# Reshaping a minibinder against a Tumebacillus histidine phosphatase family protein

The target was a histidine phosphatase family protein from Tumebacillus. Its binding site combined a pocket lined with arginines and aromatic residues with a stretch of helix, loop and strand near the end of the chain.

Target sequence: MTTLLLIRHGETDANVQRRYIGHTDVPLNETGRQQAVRLRQTLAEHDIATIYHSPYQRTRDTAKHLGINLQADPRLSELHFGAWEAQTYDEIADRAHLFAWYDDPWHLAPPGGETLQQLDSRLTDWLHEMLIVHPKQTIAAVSHGGPLRWLLAKYGHRDTAMFQTLQLPPGGHAILMLTEGDLR

Starting minibinder, 63 residues: EEIDVEVFIKPKSENTFYVNVVFARDGELLYSYPVKVDGTLEEVEELLKEAGFRFNDSDFDPF

Backbone model:
Amino acid sequence: MTTLLLIRHGETDANVQRRYIGHTDVPLNETGRQQAVRLRQTLAEHDIATIYHSPYQRTRDTAKHLGINLQADPRLSELHFGAWEAQTYDEIADRAHLFAWYDDPWHLAPPGGETLQQLDSRLTDWLHEMLIVHPKQTIAAVSHGGPLRWLLAKYGHRDTAMFQTLQLPPGGHAILMLTEGDLR
Amino acid sequence: EEIDVEVFIKPKSENTFYVNVVFARDGELLYSYPVKVDGTLEEVEELLKEAGFRFNDSDFDPF
């Protein structure tokens, strides 16, 4: 059994501006930095073997407060929003594509971006490796709203429909306990 | 040891949003309760403010 501390990075100004941010590399804002500092205290009773984070400053700067054994992994990245990167909900011009995407993100991607199926593939691959490498250990995964809600829906609740309705606040966390057999 | 309640808005379709009521304790997610609300984003935000919910700009989550 591996214990996973699933941690959403702290707030950024892009969150405040309501922008689609996946591969766009933005820093934590002041609120986000305070959320990140608080994680050290909140999670202090866990003996974290390794702290995985996506390769962005917002997740790295959140993760550094949890300990020193940090490992970047691109499989923990947010969905690539392609042409929608850094745009707001209201700024995206192709409304038909946007709403078709909300209806079926598994098969549709933002233009030049990533489908939910592609995100699932890389996250499941990462998770399978973690359950082999870290038996009986606790690890942290500092990632983003999309990836973490997907893992919680698929492997926590065993109901991928919950992806649409789950929410993890910035700087928040959830705990997931799995064995390799739980992926099969 | 304090339970926080926060509301997030997430798009579902052109004139429909999920309003997620999130319960957390010390940053740990306890429960997320969805309510489907019809209307424009401005209408949904105004409804939540009139109902007395604390709502920040970062509480709209586009994905």

All structures and outcomes here were computed rather than measured, so read every effect on binding as a prediction. Each round applied several changes to the incumbent, the best design up to that point.

## The binder's loops and sheet

In round 1, for P11I+E14T+S58E, the model expected binding to fall sharply. In the starting binder, P11 rested on target Y89 and Y102, E14 lay against target F99, and S58 hydrogen-bonded to target E11. A glutamate at 58 might repel target E11, but the variant could not be placed reliably, so the cause remained uncertain.

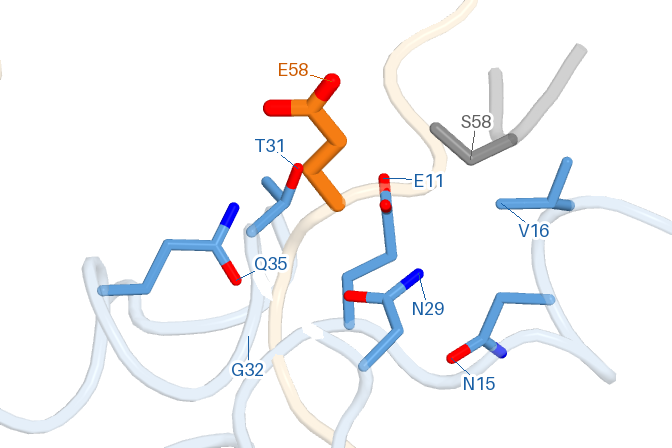
S58E overlaid on the earlier pose, with the old side chain gray, the new one orange, and target residues including E11, N15 and V16 blue. Dashes in these pictures mark polar contacts in a single prediction; some don't hold up in repeat predictions, and the text doesn't count them.

Round 2's K10D+S13V+F17M+Y18Q mutant was predicted to bind far less avidly than the incumbent. Binder D10 removed a positive charge from beside target R149, but gave up the lysine's hydrogen bond to target Q167. Binder M17 lost target Y89, and Q18 traded aromatic packing for a hydrogen bond to the backbone of target Q164. The lost contacts seemingly outweighed any relief of repulsion.

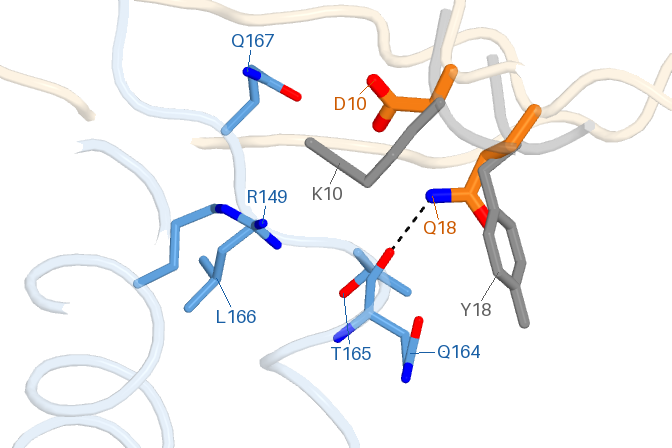
K10D and Y18Q beside target R149, Q164, T165 and Q167.

Benchmarked against the incumbent in round 3, G27L+E45Y+D61V+P62M ranked far lower for predicted binding. The backbone hydrogen bonds of binder positions 27 and 62 survived, but the salt bridges from binder E45 to target R18 and from binder D61 to target R8 disappeared. These arginines probably favored acidic partners.

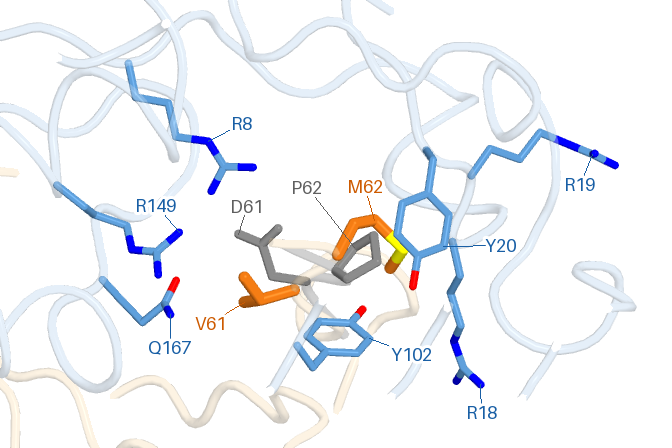
P62M and D61V among target R8, R18, Y20 and Q167.

In round 4, F8G+E14P+S32E appeared highly detrimental to modelled binding. Glycine removed the binder ring that had covered target Q167, P169 and P170. Binder E32 still touched target L166 but lacked serine's hydrogen bonds to the target backbone. Proline rings pair well with aromatic faces, so uncovering them was a plausible cost.

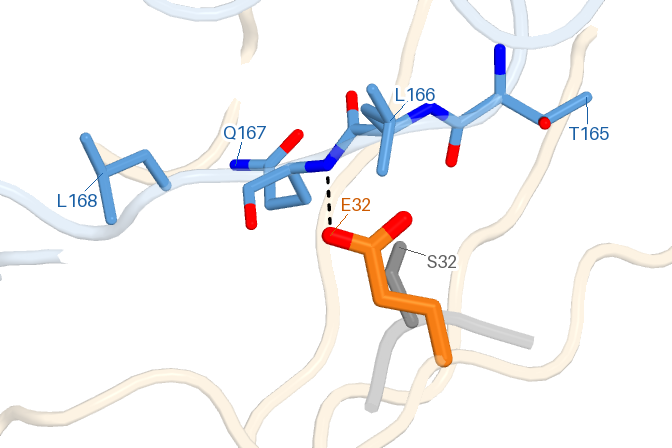
S32E alongside target T165, L166, Q167 and L168.

The binder with F8W+N20T+D57P, in round 5, was a stronger predicted hit than the incumbent. Binder W8 met the same target residues as phenylalanine had, with a broader ring. Binder T20 exchanged contact with target Q167 for a hydrogen bond to the backbone of target T165. Binder P57 surrendered a salt bridge to target R18 but kept its backbone hydrogen bond there. Fuller packing or a stiffer loop may have helped, though neither was tested alone. All three changes were carried forward.

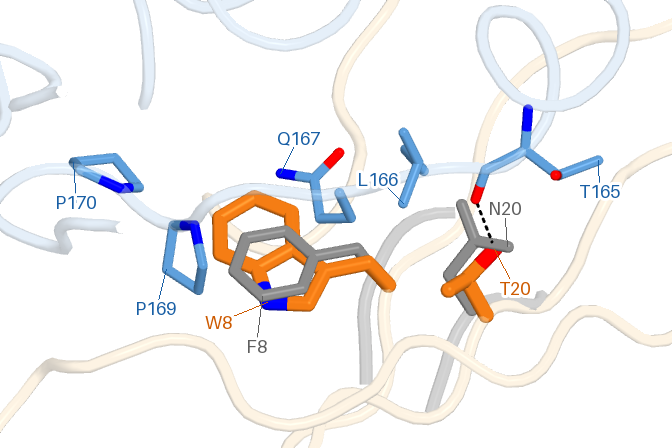
F8W and N20T with target T165, Q167, P169 and P170.

## The pocket and its surroundings

For round 6's E14Y+E28I+D61R+P62S, the model expected a steep drop in binding. No dependable complex emerged to explain it. Binder D61 had been paired with target R8, however, and an arginine in its place could have turned attraction into repulsion.

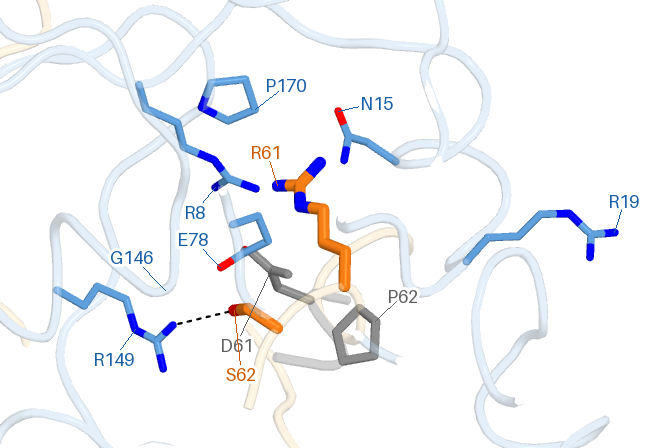
D61R and P62S with target R8, R19, E78 and R149.

The E1G+K10R+E28L mutant of round 7 was predicted to bind about as well as the incumbent. Binder R10 kept the hydrogen bond to target Q167, added one to the backbone of target L166, and lay against target R149 despite their shared charge. Binder L28 reached target I175, while position 1 stayed off the interface. Losses elsewhere, including binder T20's hydrogen bond, may have offset these gains. The changes were not kept.

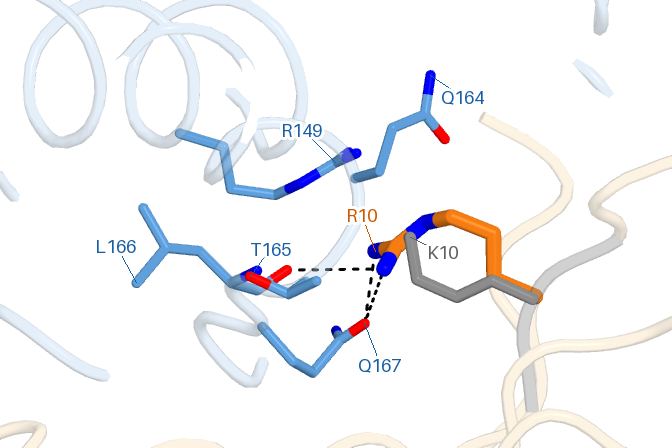
K10R near target R149, L166 and Q167.

Set against the incumbent, round 8's K10A+F60R+D61L+F63S ranked much lower for computed binding. The binder's terminal F63 had nestled among target E78, L79, F81, W101, G146 and F163, and serine was apparently too small and polar for that largely hydrophobic pocket. Binder L61 also lost the salt bridge to target R8, and A10 the hydrogen bond to target Q167, so the damage could not be assigned to one change.

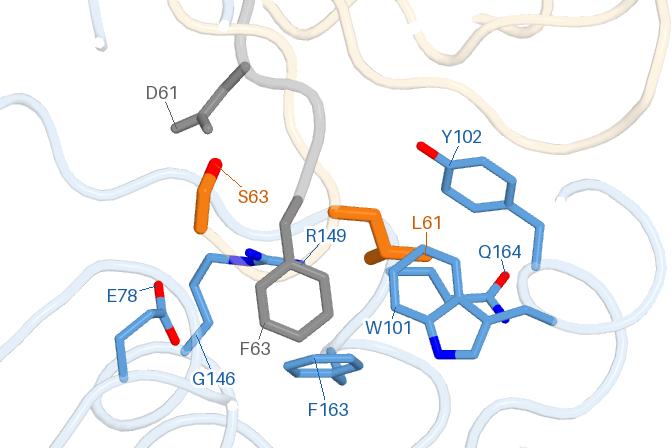
F63S and D61L amid target W101, Y102, R149 and F163.

In round 9, E28N+L29I+D61P looked severely detrimental to predicted binding. Binder L29 had made a backbone-to-backbone hydrogen bond with target H173, the kind that joins neighboring strands. In this variant, I29 kept contact with target L168 but lost that bond, and binder N28 only grazed H173. Binder P61 could not pair with target R8. Binder D59 took over the salt bridge, evidently without rescuing the design.

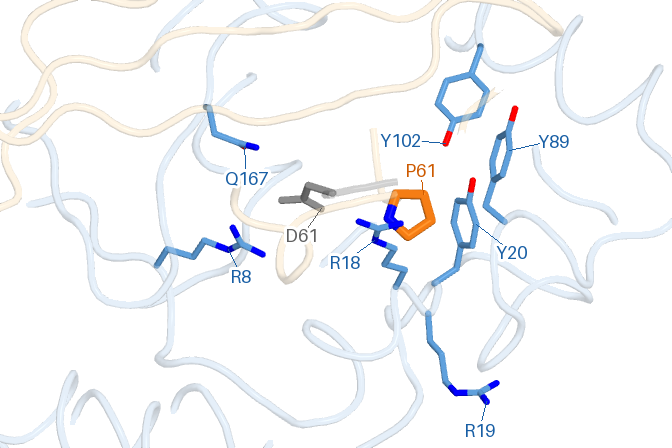
D61P with target R8, R18, Y20 and Q167.

## The strand pairing and the binder's tail

Round 10's binder, with E6H+L29V+S58N+P62L, was a far weaker predicted hit than the incumbent. Binder V29 lost its hold on target L168 and H173, and N58 merely brushed target V16, where serine had packed. Binder L62 spread across target R18, R19 and Y20, more than proline had touched, but a wider footprint need not compensate for a loosened strand.

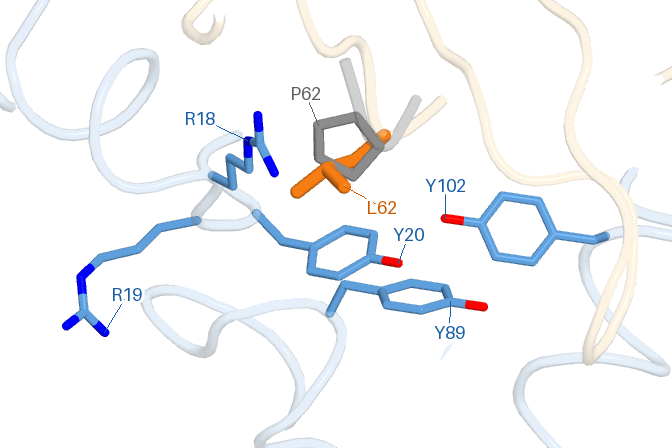
P62L beside target R18, R19, Y20 and Y102.

For P11M+L29S+P62L in round 11, the model expected binding to fall a long way. Binder M11 preserved proline's contacts with target Y89 and Y102, and L62 sat as in the previous round. Binder S29, however, made no lasting contact with the target. Losing the hydrophobic anchor at 29 was a likely cost, as perhaps was losing proline's rigidity at 62.

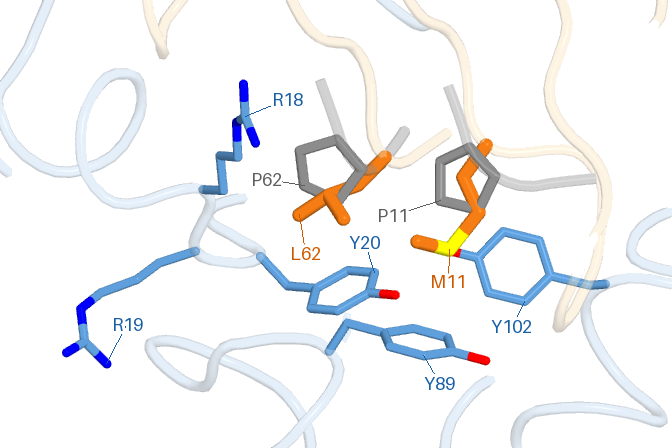
P62L and P11M with target R18, Y20, Y89 and Y102.

Round 12's Y18E+E28D+L29N+F60L mutant was expected to bind much less avidly than the incumbent. Binder E18 and D28 left the interface, N29 hydrogen-bonded to target T165 instead of H173, and L60 kept target Y89 but lost R18. The whole binder shifted, taking its W8 off target P169 and P170. The smaller polar side chains probably could not keep the sheet seated.

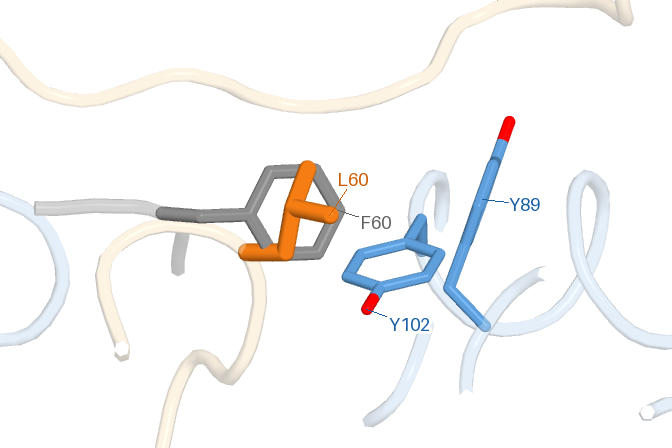
F60L near target Y89 and Y102, with the old binder overlaid on the new pose.

Compared with the incumbent, L29I+E45L+P57D+F60Y ranked lower for predicted binding in round 13. This time binder I29 kept the backbone bond to target H173. Target R18 lost its salt bridge with binder position 45, and gained one with D57 in place of a backbone hydrogen bond. Binder Y60 no longer touched target Y89, suggesting that even an added hydroxyl could disturb this ring's fit.

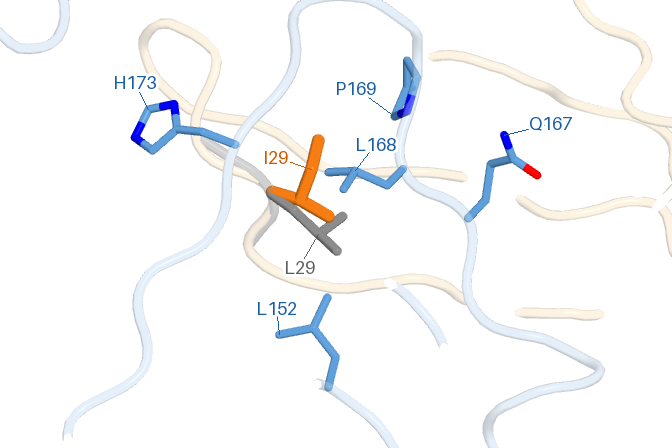
L29I among target L152, L168, P169 and H173.

## The sheet face and the target's proline loop

In round 14, K10R+A24L+S32V+D59Q appeared beneficial to modelled binding. Binder L24 reached target P169, which alanine had not, and binder E6 also settled against that proline. Binder V32 gave up a hydrogen bond but offered target L166 a nonpolar partner. Binder R10 again bonded to the backbone of L166, while position 59 stayed out of contact. Because K10R had been part of a neutral variant in round 7, the added hydrophobic packing was a tempting but unproven explanation. All four changes entered the incumbent.

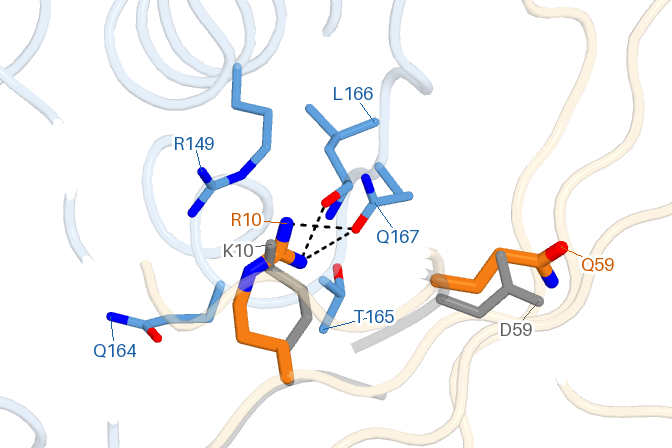
K10R and D59Q, shown with target R149, L166 and Q167.

With W8L+E14I+Y18T, the round 15 binder was a weaker predicted hit than the new incumbent. Binder L8 fell short of target P170, and T18 lost target Q164 and T165, while I14 still met target F99. Binder R10 also lost its hydrogen bonds to target L166 and Q167. Large aromatic side chains seemed better able to span the gap between sheet and target.

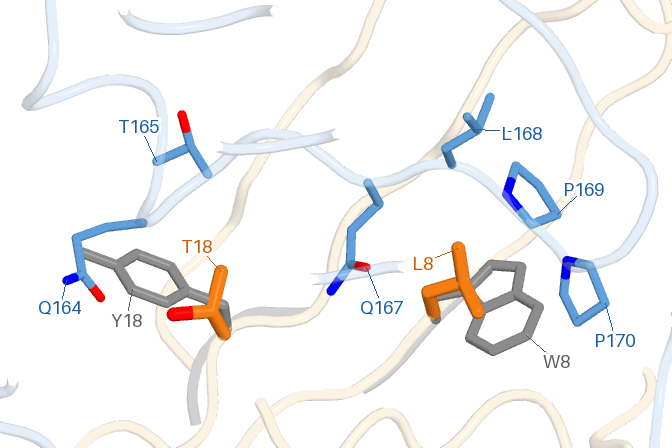
W8L and Y18T facing target Q164, T165, P169 and P170.

For round 16's E28L+P34A+D61E, the model expected binding to hold roughly steady. Binder L28 touched target H173 and I175, as glutamate did in this incumbent, and A34 maintained contact with target T165. Binder E61 lost the hydrogen bond to target Q167 but preserved the salt bridge to target R8, suggesting that charge mattered more than exact length. The incumbent stayed.

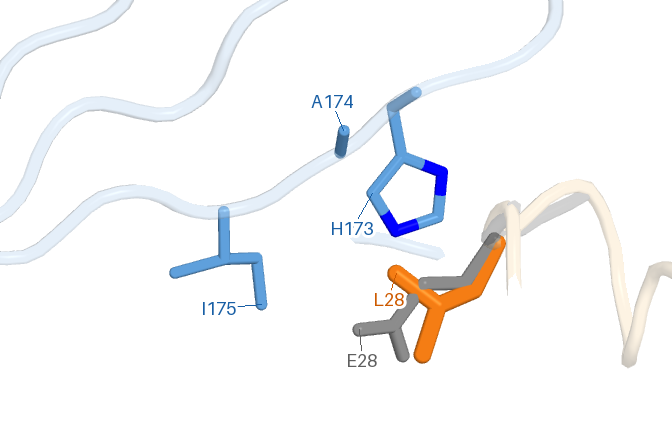
E28L next to target H173, A174 and I175.

The E6L+E14M+L29V+F60Y mutant of round 17 was predicted to bind less avidly than the incumbent. Binder L6, M14 and V29 all retained their predecessors' contacts, including the backbone bond to target H173. Binder Y60 again lost target Y89, echoing round 13. Beyond that, the contacts explained little.

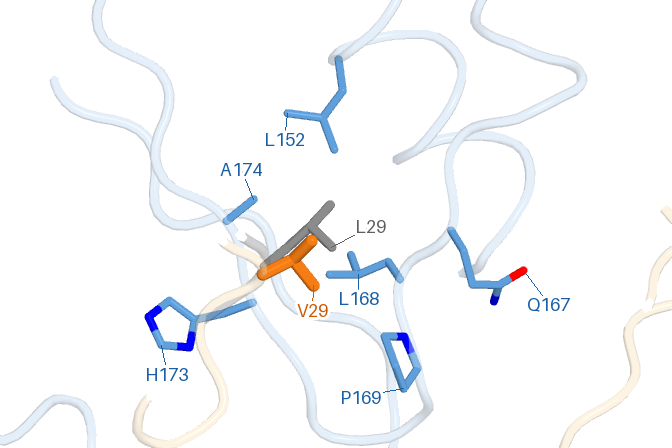
L29V with target L152, L168, P169 and H173.

## The interface as a whole

The best design came from round 14 and carried F8W+K10R+N20T+A24L+S32V+D57P+D59Q. Its predicted binding was far better than that of the starting design, and its interface was modelled with confidence.

Final sequence: EEIDVEVWIRPKSENTFYVTVVFLRDGELLYVYPVKVDGTLEEVEELLKEAGFRFNPSQFDPF

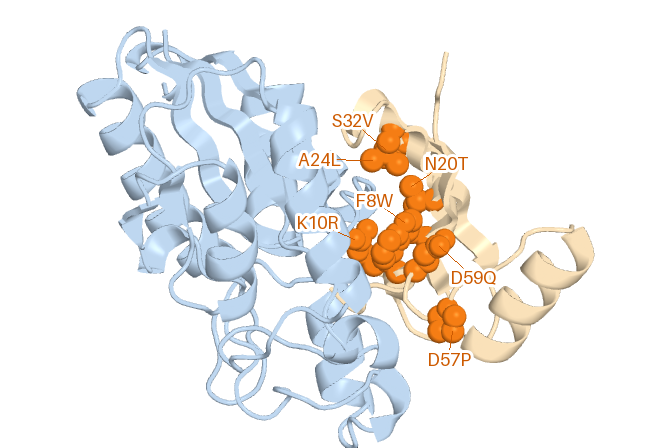
The final complex, with the target pale blue, the binder pale orange, and side chains that differ from the start as orange spheres.

Since changes always came in groups, the preferences at individual positions were inferences. On the binder's sheet, the predictions favored a large aromatic at 8 and leucine at 24 over the target's proline loop, valine at 32 against target L166, and tyrosine at 18 against target Q164 and T165. Binder position 10 suited lysine or arginine, long enough to hydrogen-bond to target Q167, despite nearby target R149. Leucine was preferred at binder position 29, packing against target L168 while its backbone paired with target H173.

In the binder's tail, the predictions favored phenylalanine at 60 between target R18 and Y89, an acid at 61 for target R8, proline at 62 against target Y20, and phenylalanine at 63 in the hydrophobic pocket. They also favored an acid at binder position 45 for target R18. They argued against shrinking the aromatic contacts, putting polar or beta-branched residues at 29, replacing the proline at 62, and removing or reversing the charge at 61.